Nanobody design against a heavy-metal-associated domain protein

The target was a heavy-metal-associated domain-containing protein from Verrucomicrobiota, possibly a single domain of it. The site was a mostly helical surface mixing leucines with charged and polar residues. The binder was a 115-residue nanobody, numbered sequentially here rather than by an antibody scheme.

Target sequence: MMIEIEVYAPGLRAESRLLELRGQMDLIPQVRYKVDTHHELVYFELDEPTEVSMKDVMEVFTNIGLQPRLVGQVPEELV

Starting nanobody: QVQLQESGGGLVQAGGSLRLSCAVSGITISNFVMYWYRQAPGKQRELVAIINPKGETDYADSAKGRFTISRDNTKNTVYLQMDNLKPEDTAVYYCNARTRRENYWGQGTQVTVSS

Predicted complex (target, then binder):
């Protein structure tokens, strides 16, 4: 079963932020992601079971100086 | 005690090449993502190159085609080969080693590219 998370990250399309995102995602390589650069959205896919928490996902953005906002509800599998 | 020691910087003419090394002690880098950053005077530090434990790499647009990051886990060392250097590459270059829980920085090495 696949868990999907969508995050809005204003500022993500700025120069070098996309590379920094790649650097953060390499720290959690079990998580797949896709970027919508125009809308500054990132879609994450996690397989169950997972050790990756919602905090780990949001830290991808805070570690590079962005203020992420979750789109929708926290998935129940990650509470 | 963890130590990241950069070396290989110096003065070079435009069009020239340098090879930076980051020798690491106190940890084994095989499970670390390794990064090269640089900071020019009056500018913010910027990410230049990434190499992950699988050996997959990525680069800033300004470095693509000219810079090559590599790792030698048996020597516990990461390299940045810099070719076709330009004056705008002038900066202090920093090595960074990370896992989810660990983050270590070197003290940097100066690269100066004259025209």
């Amino acid at each position: 079963m696949m868990i999907e998370i969508e995050v809005y990250a204003p500022g993500l399309r700025a120069e070098s932020r996309l590379l920094e995102l790649r650097g953060q995602m390499d720290l959690i390589p079990q998580v797949r992601y896709k970027v919508d650069t125009h809308h500054e959205l990132v879609y994450f896919e996690l397989d169950e079971p997972t050790e990756v928490s919602m905090k780990d996902v949001m830290e991808v953005f805070t570690n590079i100086g962005l203020q992420p906002r979750l789109v929708g509800q926290v998935p129940e599998e990650l509470v | 005690q963890v130590q990241l020691q950069e070396s290989g910087g110096g003065l070079v003419q435009a069009g020239g090449s340098l090879r930076l090394s980051c020798a690491v002690s106190g940890i084994t880098i095989s499970n670390f993502v390794m990064y090269w950053y640089r900071q020019a005077p009056g500018k913010q530090r910027e990410l230049v190159a990434i190499i992950n434990p699988k050996g997959e790499t990525d680069y800033a647009d300004s470095a693509k085609g000219r810079f090559t990051i590599s790792r030698d886990n048996t020597k516990n060392t990461v390299y940045l080969q810099m070719d076709n250097l330009k004056p705008e590459d002038t900066a202090v270059y920093y090595c960074n080693a990370r896992t989810r829980r660990e983050n270590y920085w070197g003290q940097g090495t100066q690269v100066t590219v004259s025209s």

At the start, the binder's CDR1, CDR2 and framework residue L47 lay along the target helix from L19 to L27, while CDR3 reached target L27, I28 and D56. All structures and binding outcomes here were computed, not measured. Each trial made its swaps in the best design so far, called the parent.

1. Predicted binding after N52R was much weaker. In the parent, this CDR2 asparagine rested against target D26. Arginine might have paired with that acid, but the variant had no reliable pose. Its length, or the nearby positive charge of target R22, may have counted against it.

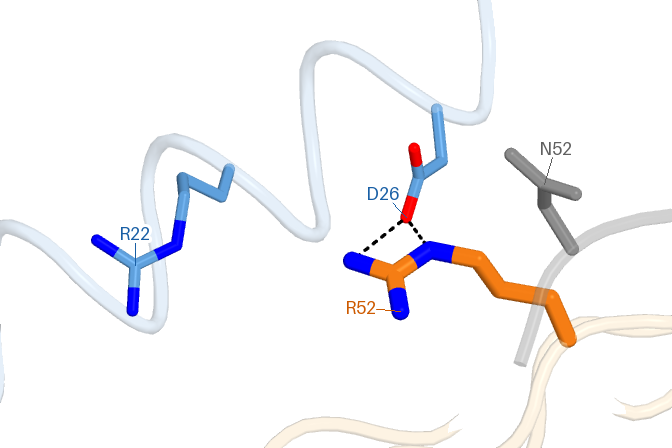
N52R near target R22 and D26, with the old side chain gray, the new one orange and target residues blue. Dashes in these pictures mark polar contacts in a single prediction; the text follows the consensus of the predictions, so the two can differ.

2. Variant Y35R showed a large loss in predicted affinity. The CDR1 tyrosine had lain against target G23 and hydrogen-bonded to its backbone, whereas the arginine variant could not be placed with confidence. Glycine leaves an open patch on a helix, which a flat ring probably covered better than a flexible, charged chain.

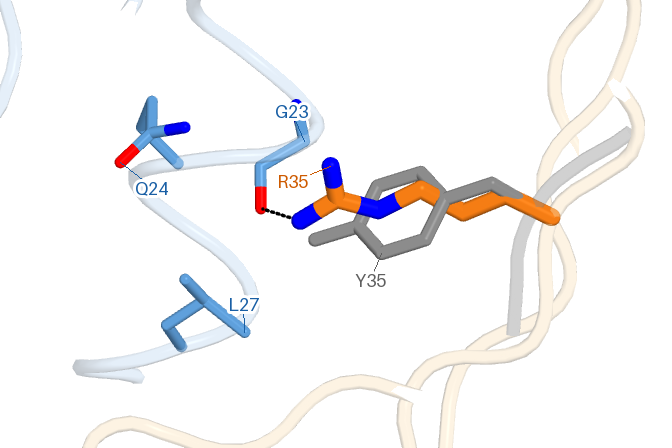
Y35R with target G23, Q24 and L27.

3. According to the prediction, T99G made the binder no better or worse at holding the target. This CDR3 threonine only grazed target L27, and glycine grazed Q24 and L27, so the side chain seemed dispensable. Elsewhere, binder Y35 moved from target G23 to E20, binder V33 moved from D26 to G23, and binder Y37 gained a hydrogen bond to E20. The swap was not kept.

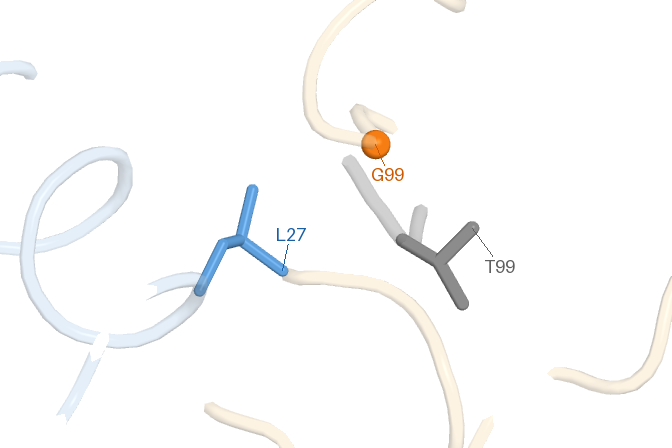
T99G beside target L27.

4. Binding after Y59K/R100F was predicted to be far weaker. In CDR2, Y59 had only brushed target L19, while R100 in CDR3 had packed against target I28 and formed a salt bridge with D56. The variant gave no dependable pose, and the damage could not be assigned to either swap.

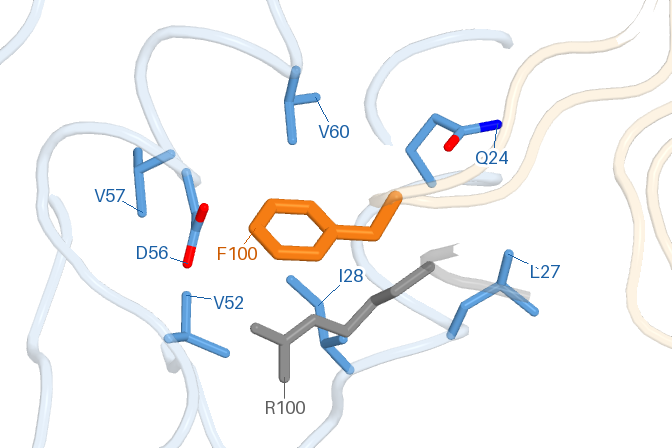
R100F among target residues including L27, I28 and D56.

5. Variant T99V brought a large drop in predicted affinity. No trustworthy pose emerged, although valine is about the size of threonine and the position had scarcely touched target L27. The contacts did not explain this. Since glycine was tolerated, a branched and wholly nonpolar side chain may have disturbed the CDR3 loop itself.

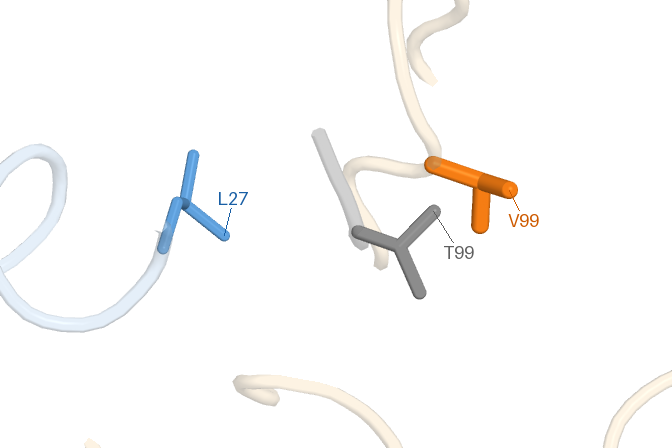
T99V laid onto the parent's pose, beside target L27.

6. In the prediction, N52H left the binder much worse at holding the target. The asparagine's contact with target D26 gave way to an uncertain pose. Both histidine and arginine are bulkier than asparagine, which suggested that there was little spare room here.

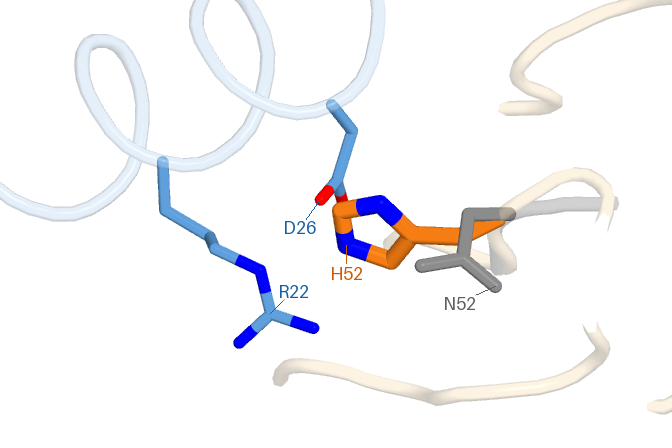
N52H laid onto the parent's pose, near target R22 and D26.

7. Predicted binding after I50L was about the same. Isoleucine at this CDR2 position had packed against target L19 and R22, while leucine reached only L19. Binder Y35 also lost its hold on target G23, but binder Y37 gained a hydrogen bond to target E20, and the backbone of binder L47 gained one to S16. These changes may have cancelled out, and the parent was retained.

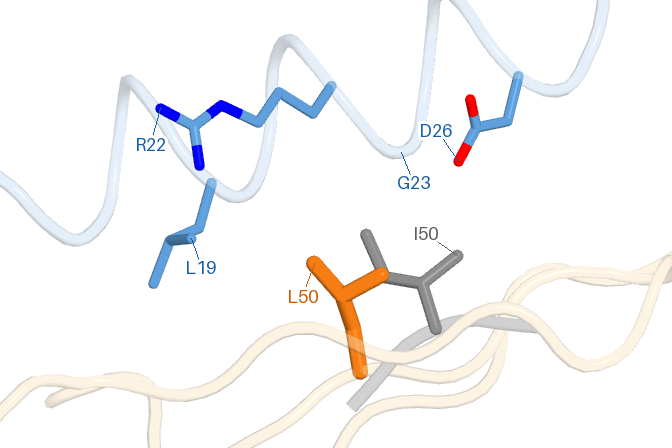
I50L with target L19, R22, G23 and D26.

8. Variant Y35V/Y59N suffered a large loss of predicted affinity. Valine made no stable target contact where Y35 had covered G23, and binder I50 came away from target L19 and R22. N59 was peripheral, like the tyrosine before it, skimming target E15 and L19. This trial alone could not separate the two swaps.

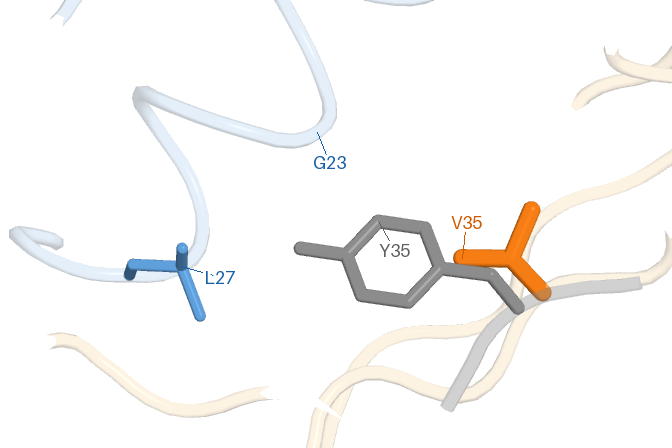
Y35V from the double variant, with target G23 and L27.

9. According to the prediction, Y35V alone made the binder worse at holding the target. Valine again failed to replace the contacts with target G23, and binder I50 again lost L19 and R22. The ring therefore seemed to help seat its neighbour as well. The loss was smaller than in trial 8, suggesting that Y59N had added to the harm there.

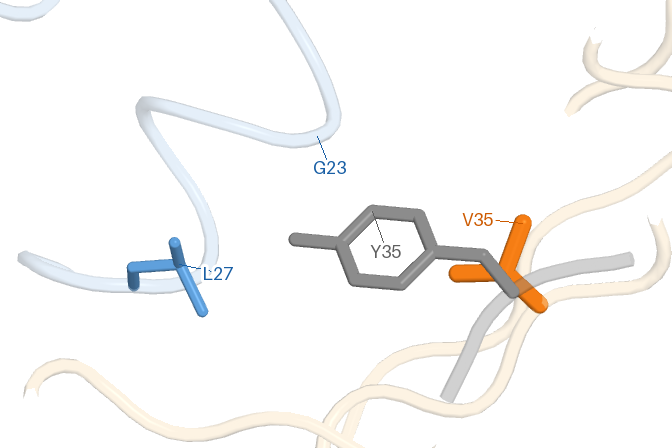
Y35V as a single swap, with target G23 and L27.

10. Predicted binding after I50F was stronger. Phenylalanine kept isoleucine's contacts with target L19 and R22 and extended to G23, probably because its broad ring covered more of the helix. The pose shifted: binder Y35 left G23 to pack on target E20 and hydrogen-bond to Q24, and binder V33 moved from D26 to G23. The I50F variant became the parent.

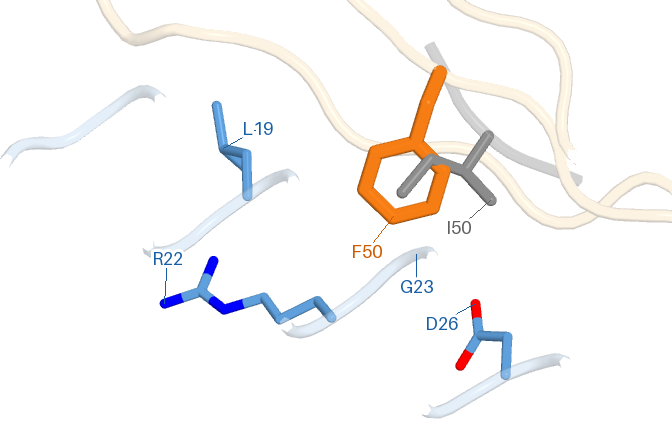
I50F with target L19, R22, G23 and D26.

11. Variant P53M/R98Y showed a steep fall in predicted affinity. In the new parent, P53 in CDR2 packed against target L27, and R98 in CDR3 formed a salt bridge with target E20. The variant had no reliable pose. Losing proline's rigidity or arginine's charge could have mattered, but neither was tested alone.

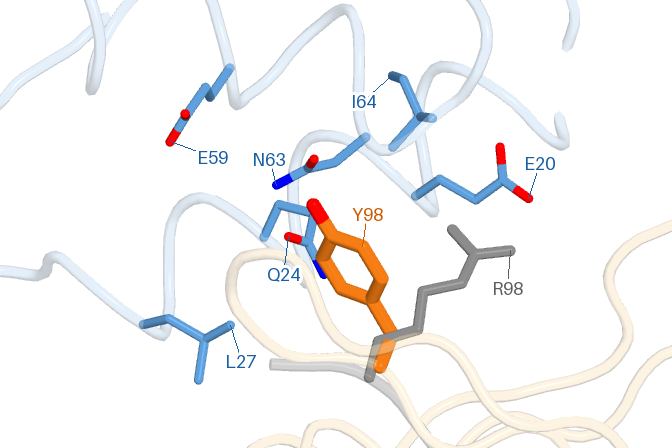
R98Y laid onto the parent's pose, with target residues including E20, Q24 and N63.

12. The prediction had Y35I making the binder far worse at holding the target. Tyrosine had been packing on target E20 and hydrogen-bonding to Q24, and with isoleucine the complex could not be modelled confidently. As with valine, a branched aliphatic side chain seemed a poor substitute for the ring.

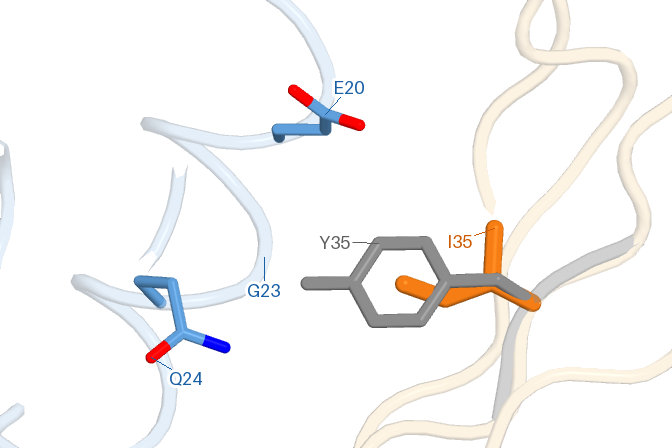
Y35I laid onto the parent's pose, with target E20, G23 and Q24.

13. Predicted binding after F50L/R98Y was much weaker. Leucine kept target L19 but gave up R22 and G23. Y98 exchanged the salt bridge with target E20 for packing on Q24 and N63 and a hydrogen bond to the N63 backbone. Binder Y35 lost its bond to Q24 and binder R100 left L27, although binder E56 gained a salt bridge with R22. Trials 7 and 10 suggested that leucine cost something, but the share due to R98Y remained unknown.

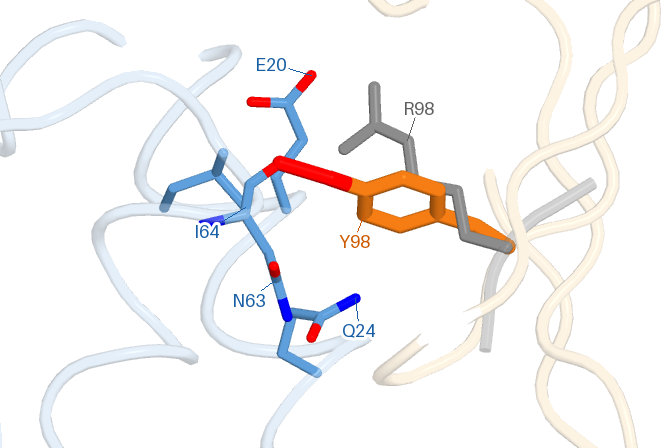
R98Y with target E20, Q24, N63 and I64.

14. Variant R98Q/R100M gained predicted affinity. Q98 gave up the salt bridge with target E20, instead hydrogen-bonding to Q24 and packing on L27. M100 still packed against target I28 and D56, but lost arginine's L27 contact, its D56 salt bridge and a backbone hydrogen bond to N63. Binder Y35 returned to target G23, and binder V33 to D26. Neutral side chains may have fitted this partly hydrophobic patch better, though neither swap could be credited alone. Both were carried into the new parent.

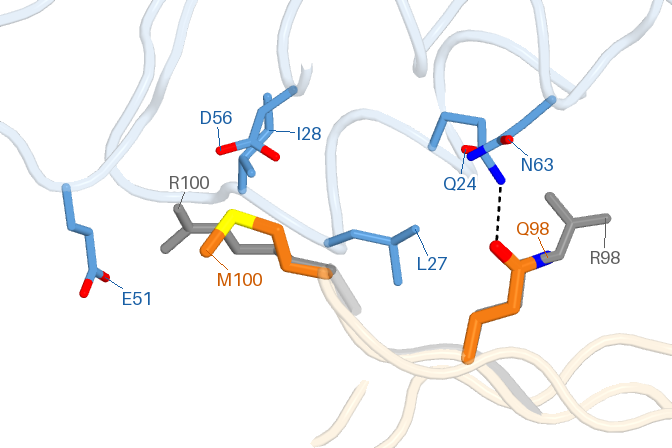
R98Q/R100M, with the old binder laid onto the new pose, near target residues including Q24, L27, I28 and D56.

15. According to the prediction, D58N left the binder's hold on the target about unchanged. The CDR2 aspartate had packed on target L19 and formed a salt bridge with R22, while asparagine only brushed L19, R22 and D26. The salt bridge thus appeared dispensable when a small polar residue remained. The parent kept D58.

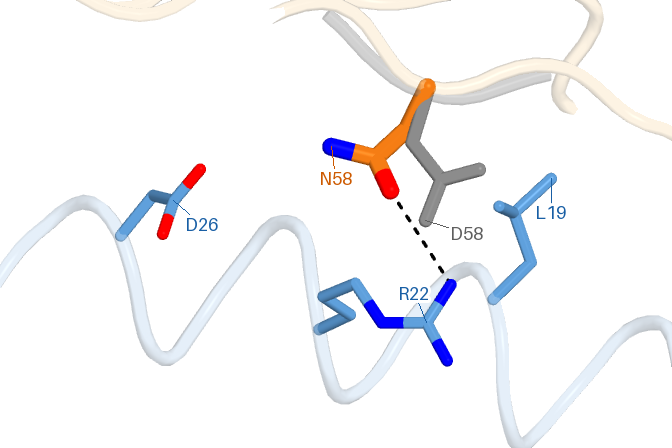
D58N with target L19, R22 and D26.

16. Predicted binding after D58L was far weaker. Leucine packed against target L19 and R22 without the salt bridge, and binder E56 came close to the like-charged target D26. Because asparagine had been tolerated, lost charge alone was an unlikely cause. A bulkier nonpolar group beside R22, along with the repulsion between the acids, was more plausible.

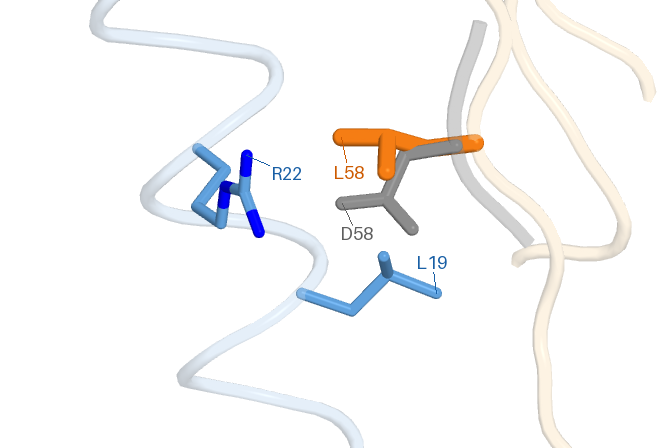
D58L with target L19 and R22.

17. Variant Y35F showed a gain in predicted affinity. Removing the hydroxyl ended the hydrogen bond to the backbone of target G23, but the ring stayed on G23 and now also packed against L27. Binder M100 lost its contact with target D56. The aromatic face, rather than the hydroxyl, appeared to be what this position needed. The Y35F variant became the parent.

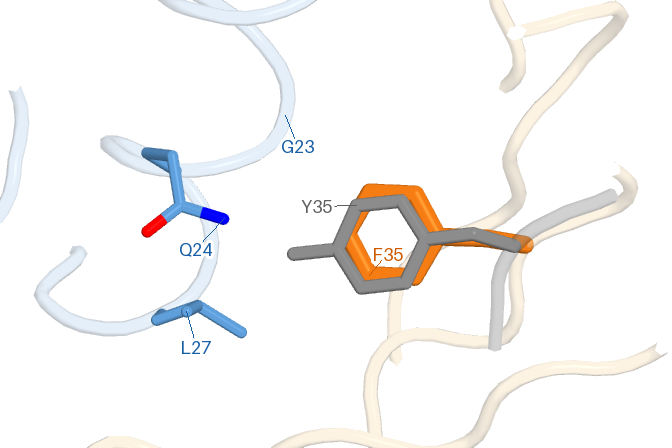
Y35F with target G23, Q24 and L27.

18. By the prediction, F50P made the binder worse at holding the target. Proline touched target L19 and G23 but lost R22, probably being too small to span the patch, and it may also have strained the backbone. Binder E56 again approached target D26, and a new backbone hydrogen bond from binder D61 to target E15 did not make up the loss. F50 was retained.

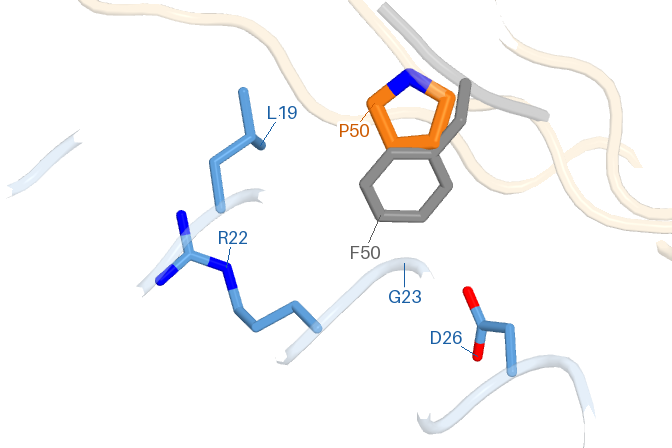
F50P with target L19, R22, G23 and D26.

The best design was the parent from trial 17, carrying Y35F/I50F/R98Q/R100M. Its interface was modelled with confidence, and its predicted binding was far stronger than that of the start.

Final nanobody: QVQLQESGGGLVQAGGSLRLSCAVSGITISNFVMFWYRQAPGKQRELVAFINPKGETDYADSAKGRFTISRDNTKNTVYLQMDNLKPEDTAVYYCNAQTMRENYWGQGTQVTVSS

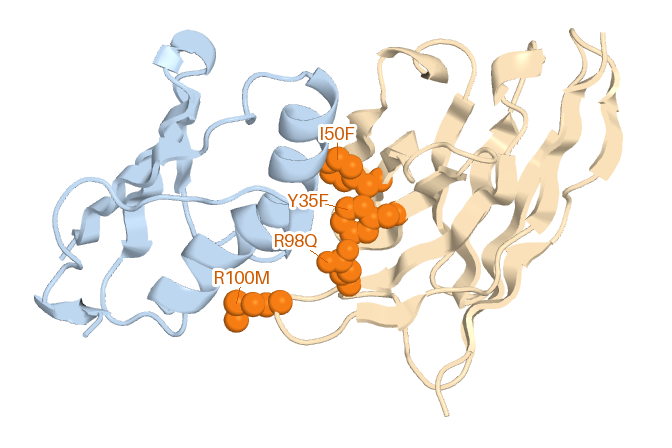
The final complex, with the target pale blue, the binder pale orange and the side chains that differ from the start as orange spheres.

Overall, the predictions favored aromatic cover for the target helix around G23, with binder F35 on G23 and L27 and binder F50 on L19, R22 and G23. Binder V33 and L47 flanked this core, on target D26/L27 and L19/E20 respectively. Small polar residues were preferred beside it: N52, hydrogen-bonded to target D26, and aspartate or asparagine at 58, near target R22. In CDR3, the predictions favored the neutral pair of Q98, on target Q24 and L27, and M100, on I28, with binder R101 supplying the final salt bridge to target D56.

The predictions argued against arginine or branched aliphatic residues at binder position 35, smaller replacements for F50, bulkier residues at 52, leucine at 58 and valine at 99. Bringing binder E56 close to target D26 also looked best avoided. At this site, well-fitted rings appeared to matter more than preserving any one salt bridge or hydrogen bond.